What makes a better minibinder for enoyl-CoA hydratase?

The target here is enoyl-CoA hydratase, possibly just one domain of it.

Target sequence: MGSIIQGIDGAKALAGQDWGTSNWVEVTQEQVNTFADATGDHQWIHVDVEKAKSGPFGGPIAHGFLTLSLIPVLFHDVVQVEGISMAVNYGLNKVRFPAPVPVGSKLRAQIKNLTVEDVTGGVQVVNQVTIEREGGTKPVCVAEFISRYFA

Starting design, a 78-residue minibinder: QTVAERLDGKTRIFKTLDEIIAFMKSVGFRLLSMQEHPEDGRTLMKYRSDDGEYVNVYVLDDEENGTLRAWFEAVDSQ

Modelled complex:
Amino acid sequence: MGSIIQGIDGAKALAGQDWGTSNWVEVTQEQVNTFADATGDHQWIHVDVEKAKSGPFGGPIAHGFLTLSLIPVLFHDVVQVEGISMAVNYGLNKVRFPAPVPVGSKLRAQIKNLTVEDVTGGVQVVNQVTIEREGGTKPVCVAEFISRYFA
Amino acid sequence: QTVAERLDGKTRIFKTLDEIIAFMKSVGFRLLSMQEHPEDGRTLMKYRSDDGEYVNVYVLDDEENGTLRAWFEAVDSQ
């Protein structure tokens, strides 16, 4: 469940805390095929459903980078910062893919703040985004997501 | 039926990557390359025999059991 953060000071007040958990989203074969077309990564483990059923995963899996690419949507489902002039999806630090994502999985993100540091005209926020799948025992993606917010 | 054809689509369990390499060597294949693809949930090893056969090995880590699951794919080229 997300919350509204009031300005730079609001972000600083929540430093080091859990910022919330997103809703579930489903990863469909259609999304995976579209991602394959967009990126050129048509490996059979993602797009050849019949071969993938007899393959090493027992079915098709989503690209790990598709999962990573969901971070902005999952993040904004949790985090809304108001009273600022600009928000920037500035980058990433560490990214890990501890477990694969079977096509058809439901995913959600848990957001934990690691740091809130001053930059000229605003703050840089580093949040750990842990993406889990429904019914899984390991996260499917763990990323340090860097946002900048300017007054 | 070639060695590559006998391996194709099969799964074997190993303890370590070195055991996989040793097994492949015992059946006439040498390692050409190995690349970890955690974003795709596996390591990909590529092998070639002196007879010009190629085998890909998809290696999945089973951390709960402390083992590696190797799935073999005969391919036409590297």

Everything below, the structures as well as the outcomes, is computed; nobody has measured any of it in an assay.

The first variant is Y58->W, with the starting design as the baseline. Binding with Y58->W is predicted to worsen. Y58 sits on the binder's fourth strand, where it hydrogen-bonds to the target's W44 and lies against W44 and P56. The model finds no settled position for the tryptophan, so those contacts can't be counted on. My inference is that the larger double ring doesn't fit easily into the space a tyrosine fills. The starting design remains the baseline.

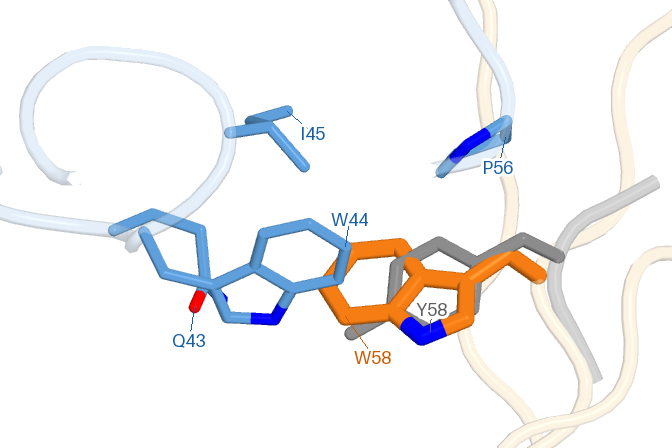
Close-up of Y58->W with the target's Q43, W44, I45 and P56; the old side chain is gray, the new one orange and the target's residues blue. These views use one predicted model apiece and draw its polar contacts as dashes; the text follows the consensus of the predictions, so the two can differ.

Next is G41->N, on the third strand of the binder. The interface with the target after G41->N is plausibly more stable, according to the prediction. Glycine has no side chain to offer, and G41 makes only marginal contact with the target's F57. The asparagine packs against the target's F57, A99 and P100, and its side chain hydrogen-bonds to the backbone of F97. A likely reason is that a small polar side chain can fill the gap and also satisfy exposed backbone. G41->N is carried forward as the new baseline.

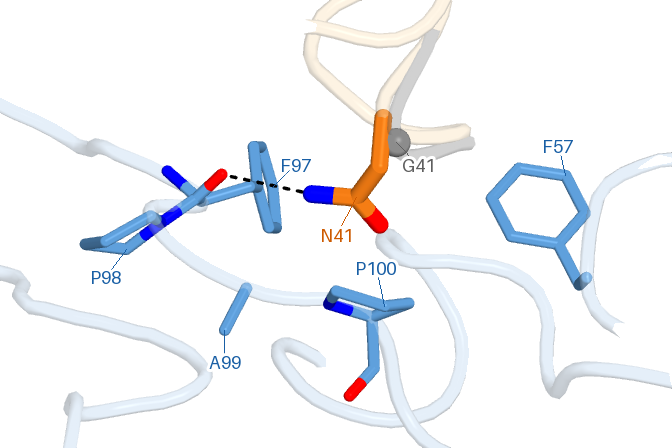
Close-up of G41->N with the target's F57, F97, P98, A99 and P100.

Y58->W comes up again, this time on the baseline that carries N41. For Y58->W, predicted binding to the target is lower here too. The tryptophan now has a defined position, against the target's W44, I45 and P56, but the hydrogen bond to W44 is gone. There are knock-on changes as well: the binder's D40 trades its hydrogen bond to Q43 for one to the backbone of G64, N41 no longer packs on F57, and W71 loses a hydrogen bond to the backbone of S54. The extra bulk probably disturbs its surroundings more than the added I45 contact repays. The baseline keeps Y58.

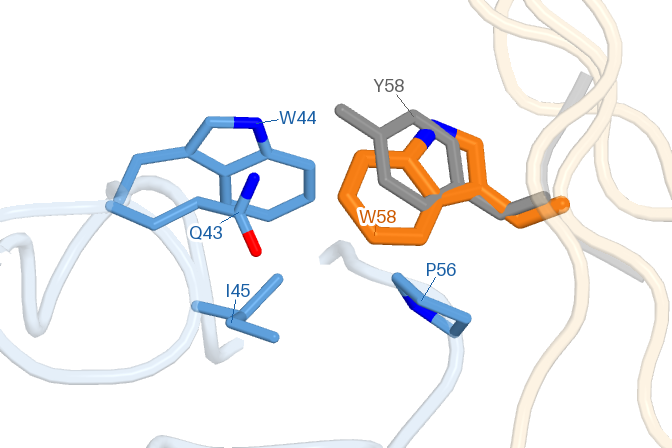
Close-up of Y58->W on the N41 baseline, with the target's Q43, W44, I45 and P56.

N41->D keeps the size of the side chain and swaps a neutral amide for a negative charge. The binder with N41->D is predicted to underperform the baseline. N41 had been packing on the target's F57, A99 and P100 and bonding to the backbone of F97; the model can't place the aspartate with any certainty. A charge is costly to bury beside such greasy neighbors, which may be the reason. N41 stays.

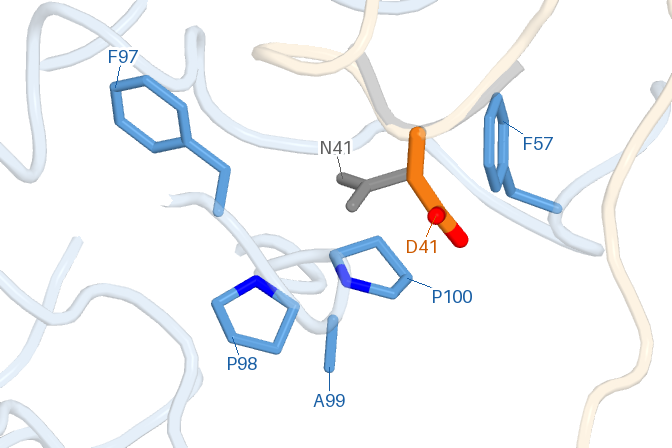
Close-up of N41->D with the target's F57, F97, P98, A99 and P100.

R42->S changes the next residue along the same strand. Binding with R42->S is expected to worsen. R42 hydrogen-bonds to the target's Q43 and packs on F57, while the serine hardly reaches F57 at all. Nearby, the binder's D40 also moves out of range of the target's D41, a like charge, and gives up its hydrogen bonds to Q43 and H46. The simplest inference is that serine is too small to span the distance. The baseline still has R42.

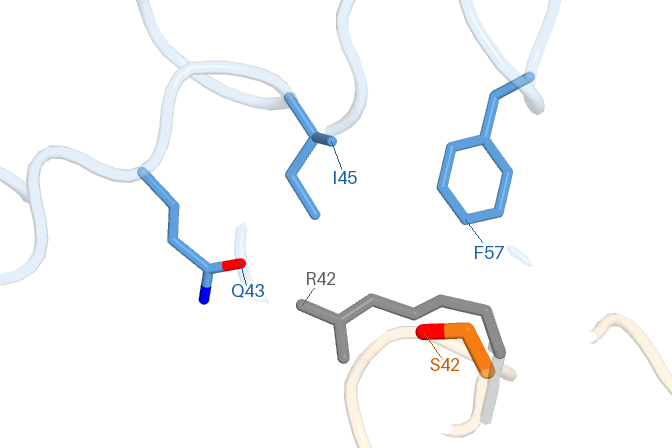
Close-up of R42->S with the target's Q43, I45 and F57.

R42->Y puts an aromatic ring at that same position. The interface with the target after R42->Y is plausibly far more stable, as modelled. The tyrosine keeps a hydrogen bond to the target's Q43, still packs on F57, and adds contact with I45. Not everything around it is a gain: D40 swaps its bond to Q43 for one to the backbone of G64, N41 lets go of F57, and E73 loses a hydrogen bond to W44. Presumably a broad, uncharged ring suits I45 and F57 better than arginine does. R42->Y joins G41->N in the new baseline.

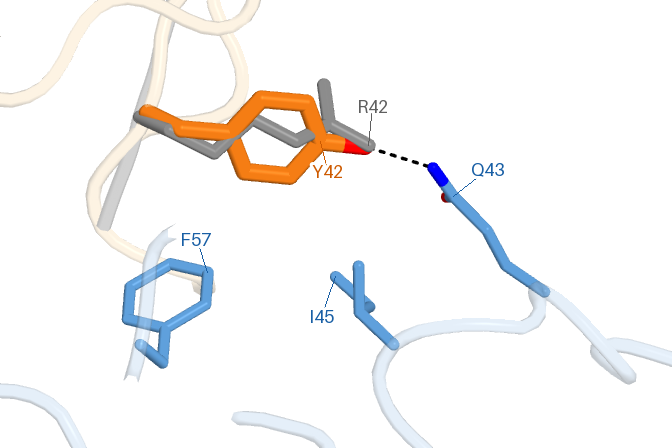
Close-up of R42->Y with the target's Q43, I45 and F57.

Y42->M asks whether a flexible greasy chain can do the same job. For Y42->M, predicted binding to the target is lower. The methionine still packs on the target's F57, but the contact with I45 and the hydrogen bond to Q43 both disappear. Methionine has no ring and can't make tyrosine's hydrogen bond, so losing either feature could account for the result. Y42 stays in the baseline.

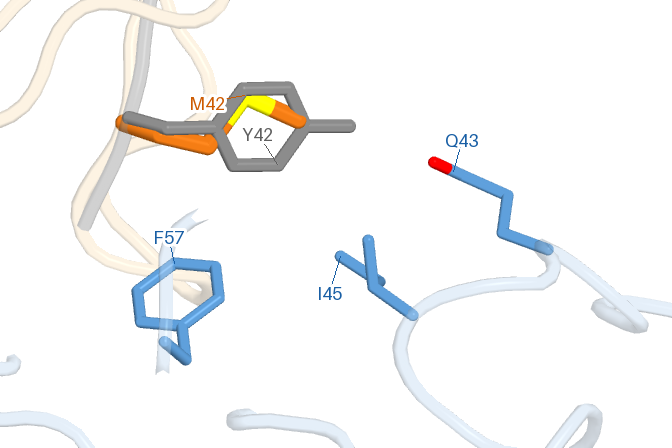
Close-up of Y42->M with the target's Q43, I45 and F57.

Q35->E adds a negative charge on the second strand. The binder with Q35->E is predicted to roughly match the baseline. Neither the glutamine nor the glutamate has any lasting contact with the target, so a near-neutral result is what you'd expect of a position outside the interface. With nothing clearly gained, the baseline keeps Q35.

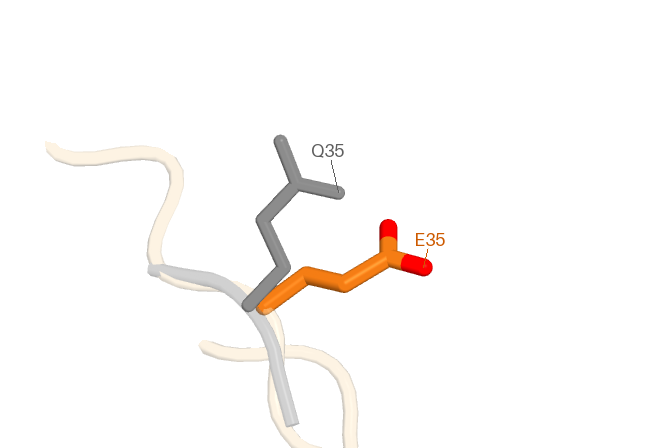
Close-up of Q35->E; no target residue is close enough to be drawn.

Y58->R returns to the fourth strand, replacing the tyrosine with a long, positively charged side chain. Binding with Y58->R is predicted to worsen. The arginine rests against the target's W44 and I45, but it loses both the hydrogen bond to W44 and the contact with P56. The binder's E73 now leans on W44 too, which evidently isn't enough compensation. A charged chain is probably a poor stand-in for a flat ring between W44 and P56. Y58 remains.

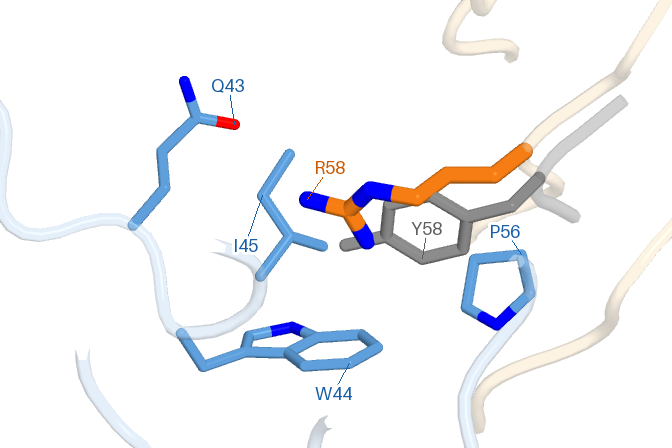
Close-up of Y58->R with the target's Q43, W44, I45 and P56.

E39->M is in a loop of the binder, beside the target's F65 and F97. The interface with the target after E39->M is plausibly less stable, by prediction. That's a surprise if you go by contacts alone, because the methionine touches F65 and F97 just as the glutamate does and adds G64. The only listed loss is that the binder's D40 is no longer close to the target's D41, and two like charges moving apart shouldn't hurt. The contacts don't explain this one. E39 is retained.

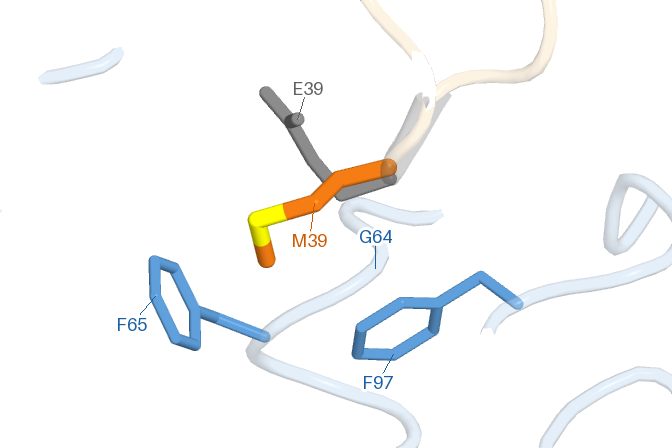
Close-up of E39->M with the target's G64, F65 and F97.

N41->G takes the asparagine back to the original glycine, now with Y42 next door. For N41->G, predicted binding to the target is lower. The hydrogen bond to the backbone of the target's F97 goes, along with the packing on A99 and P100, leaving a faint touch on F57. So the asparagine seems to earn its place beside Y42 as well as beside R42, most likely because glycine has no side chain to make those contacts. N41 stays.

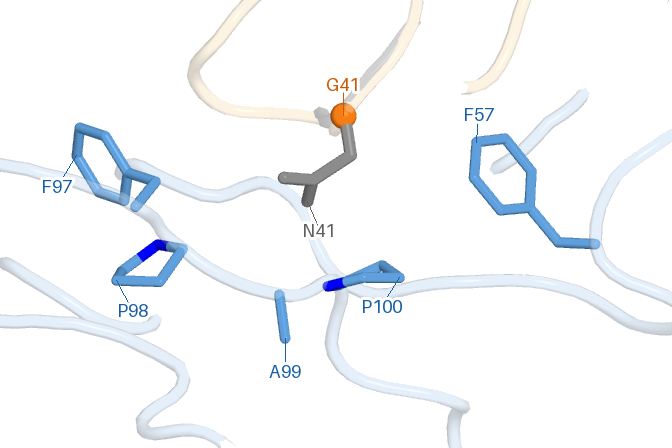
Close-up of N41->G with the target's F57, F97, P98, A99 and P100.

E39->L tries a second greasy side chain in the loop. The binder with E39->L is predicted to underperform the baseline. The leucine packs on the target's F65 and F97, exactly the residues the glutamate touches, and again the binder's D40 moves away from the target's D41. As with methionine, nothing in the contacts accounts for the drop. What the two variants share is the loss of a negative charge, but the glutamate has no charged partner here, so that's only a hint. E39 stays put.

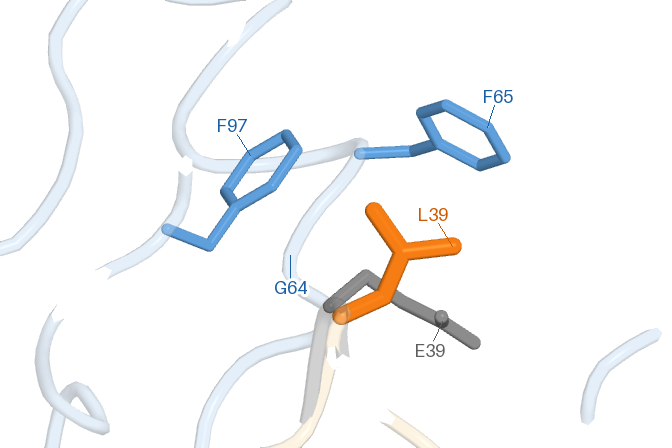
Close-up of E39->L with the target's G64, F65 and F97.

D40->L changes the neighboring loop residue from acidic to greasy. Binding with D40->L is predicted to worsen by a wide margin. D40 hydrogen-bonds to the target's H46 and to the backbone of G64; the leucine can do neither and packs on H46 and H63 instead. N41 is disturbed as well, switching its bond from the backbone of F97 to that of P98 and losing A99 and P100, while E39 picks up contact with G64. The likely reason is that this polar spot needs a side chain able to hydrogen-bond. D40 is kept.

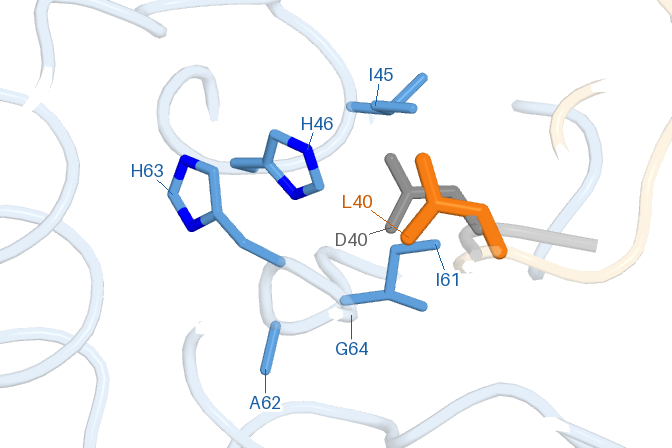
Close-up of D40->L with the target's I45, H46, I61, A62, H63 and G64.

W71->N removes a large aromatic from the fifth strand. The interface with the target after W71->N is plausibly less stable, as computed. The asparagine still hydrogen-bonds to the backbone of the target's S54 and still packs on G55 and P56, but the contact with W44 is lost. E73 partly steps in, with a hydrogen bond to W44 and packing on W44 and K51. That doesn't make up the difference, perhaps because the small polar side chain covers far less greasy surface. W71 stays in the baseline.

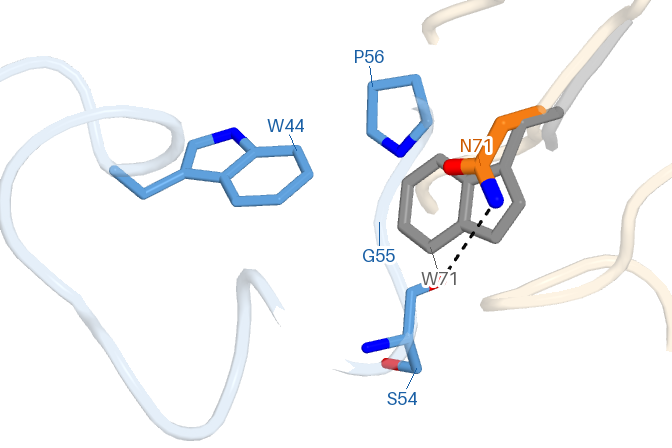
Close-up of W71->N with the target's W44, S54, G55 and P56.

Y58->Q swaps the tyrosine for a polar side chain with no ring. For Y58->Q, predicted binding to the target is far lower. The glutamine packs on the target's P56 only, so both the hydrogen bond to W44 and the packing against it are gone. It's reasonable to infer that a slim polar chain can't replace an aromatic face next to W44. The baseline holds on to Y58.

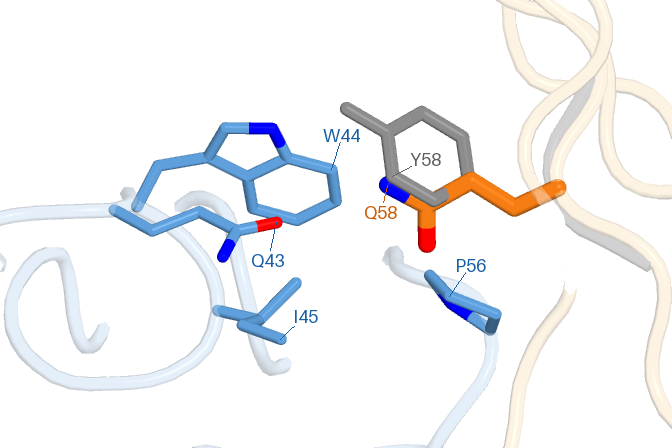
Close-up of Y58->Q with the target's Q43, W44, I45 and P56.

D40->N removes the charge and keeps the shape. The binder with D40->N is predicted to perform about as well as the baseline. The asparagine keeps both hydrogen bonds, to the target's H46 and to the backbone of G64, and adds some packing on I45. It also ends the like-charge proximity to the target's D41, though no clear benefit shows up. Set beside the leucine, this suggests that hydrogen bonding matters here more than charge. The baseline keeps D40.

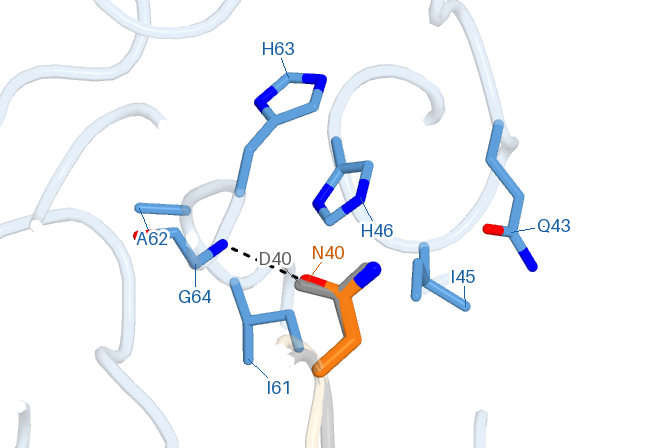
Close-up of D40->N with the target's Q43, I45, H46, I61, A62, H63 and G64.

Y42->L tests a branched greasy side chain on the third strand. Binding with Y42->L is predicted to worsen. The leucine packs on the target's F57 and loses both I45 and the hydrogen bond to Q43, the same losses seen with methionine. Greasiness alone doesn't appear to be enough at this position. Y42 stays.

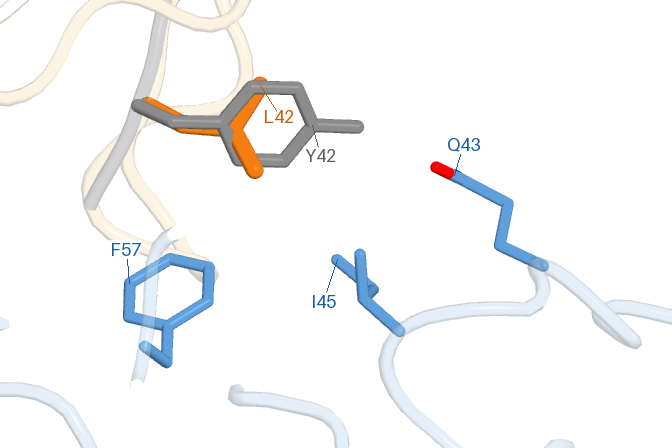
Close-up of Y42->L with the target's Q43, I45 and F57.

Y58->F takes only the hydroxyl off the tyrosine. The interface with the target after Y58->F is plausibly about as stable as before, by prediction. The hydrogen bond to the target's W44 goes, while the packing on W44 and P56 stays. The ring therefore seems to do most of the work, with the hydroxyl adding little. Since it brings no clear gain, the baseline keeps Y58.

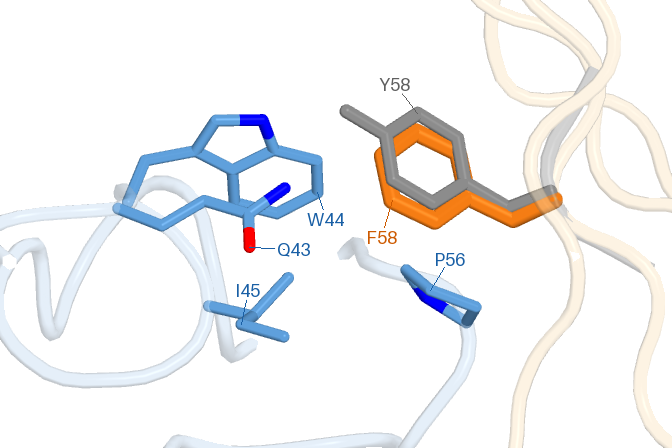
Close-up of Y58->F with the target's Q43, W44, I45 and P56.

E73->I replaces an acidic residue on the fifth strand with a greasy one. For E73->I, predicted binding to the target is far lower. E73 forms a salt bridge with the target's K51, and the isoleucine only grazes that lysine. Losing the one negative charge that pairs with K51 is the obvious candidate for the cause. E73 stays.

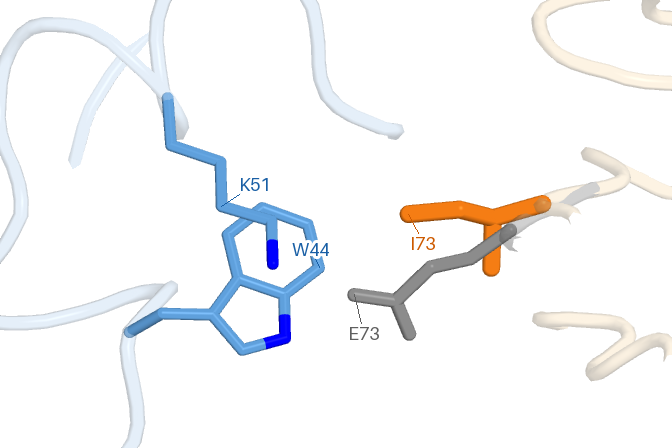
Close-up of E73->I with the target's W44 and K51.

That leaves the baseline with G41->N/R42->Y as the best design overall, predicted to bind far better than the starting one.

Best design: QTVAERLDGKTRIFKTLDEIIAFMKSVGFRLLSMQEHPEDNYTLMKYRSDDGEYVNVYVLDDEENGTLRAWFEAVDSQ

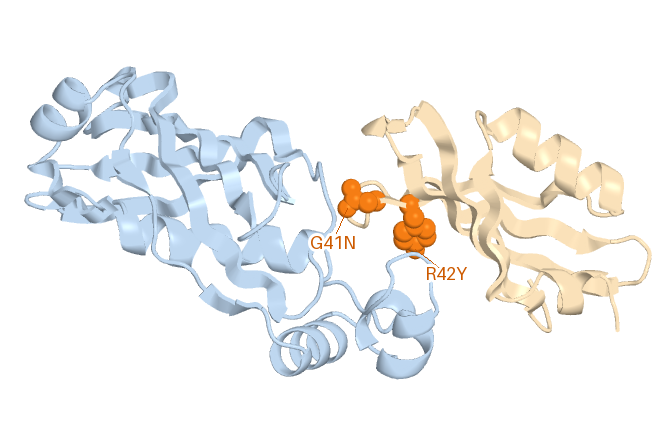
The whole final complex, target pale blue and binder pale orange, with the side chains that differ from the start as orange spheres.

So what does this target want from a binder? The predictions favor a single aromatic ring at 58, against the target's W44 and P56: tyrosine and phenylalanine come out about equal, while tryptophan, arginine and glutamine all lose. They favor tyrosine at 42, where it meets Q43, I45 and F57. Arginine, methionine and leucine each do worse there, and serine is worse even than arginine. No variant separates the value of that ring from the value of its hydrogen bond. At 41, asparagine beats glycine beside either neighbor, and aspartate is a poor swap.

Position 40 calls for a side chain that can hydrogen-bond to H46 and the backbone of G64, so aspartate or asparagine, not leucine. At 73, keep an acid to pair with K51, bearing in mind that isoleucine is the only alternative tried. At 71, tryptophan is favored over asparagine, the only substitute tested. Glutamate at 39 is worth keeping over methionine or leucine, although the reason is unclear. L60, which packs on P56 and F57, and E63, which forms a salt bridge with K138, look useful but were never varied.

The main thing to avoid is assuming that greasier is better. This surface does reward aromatic rings around W44, P56, I45 and F57, but plain greasy side chains at 39, 40, 42 and 73 are all predicted to cost binding.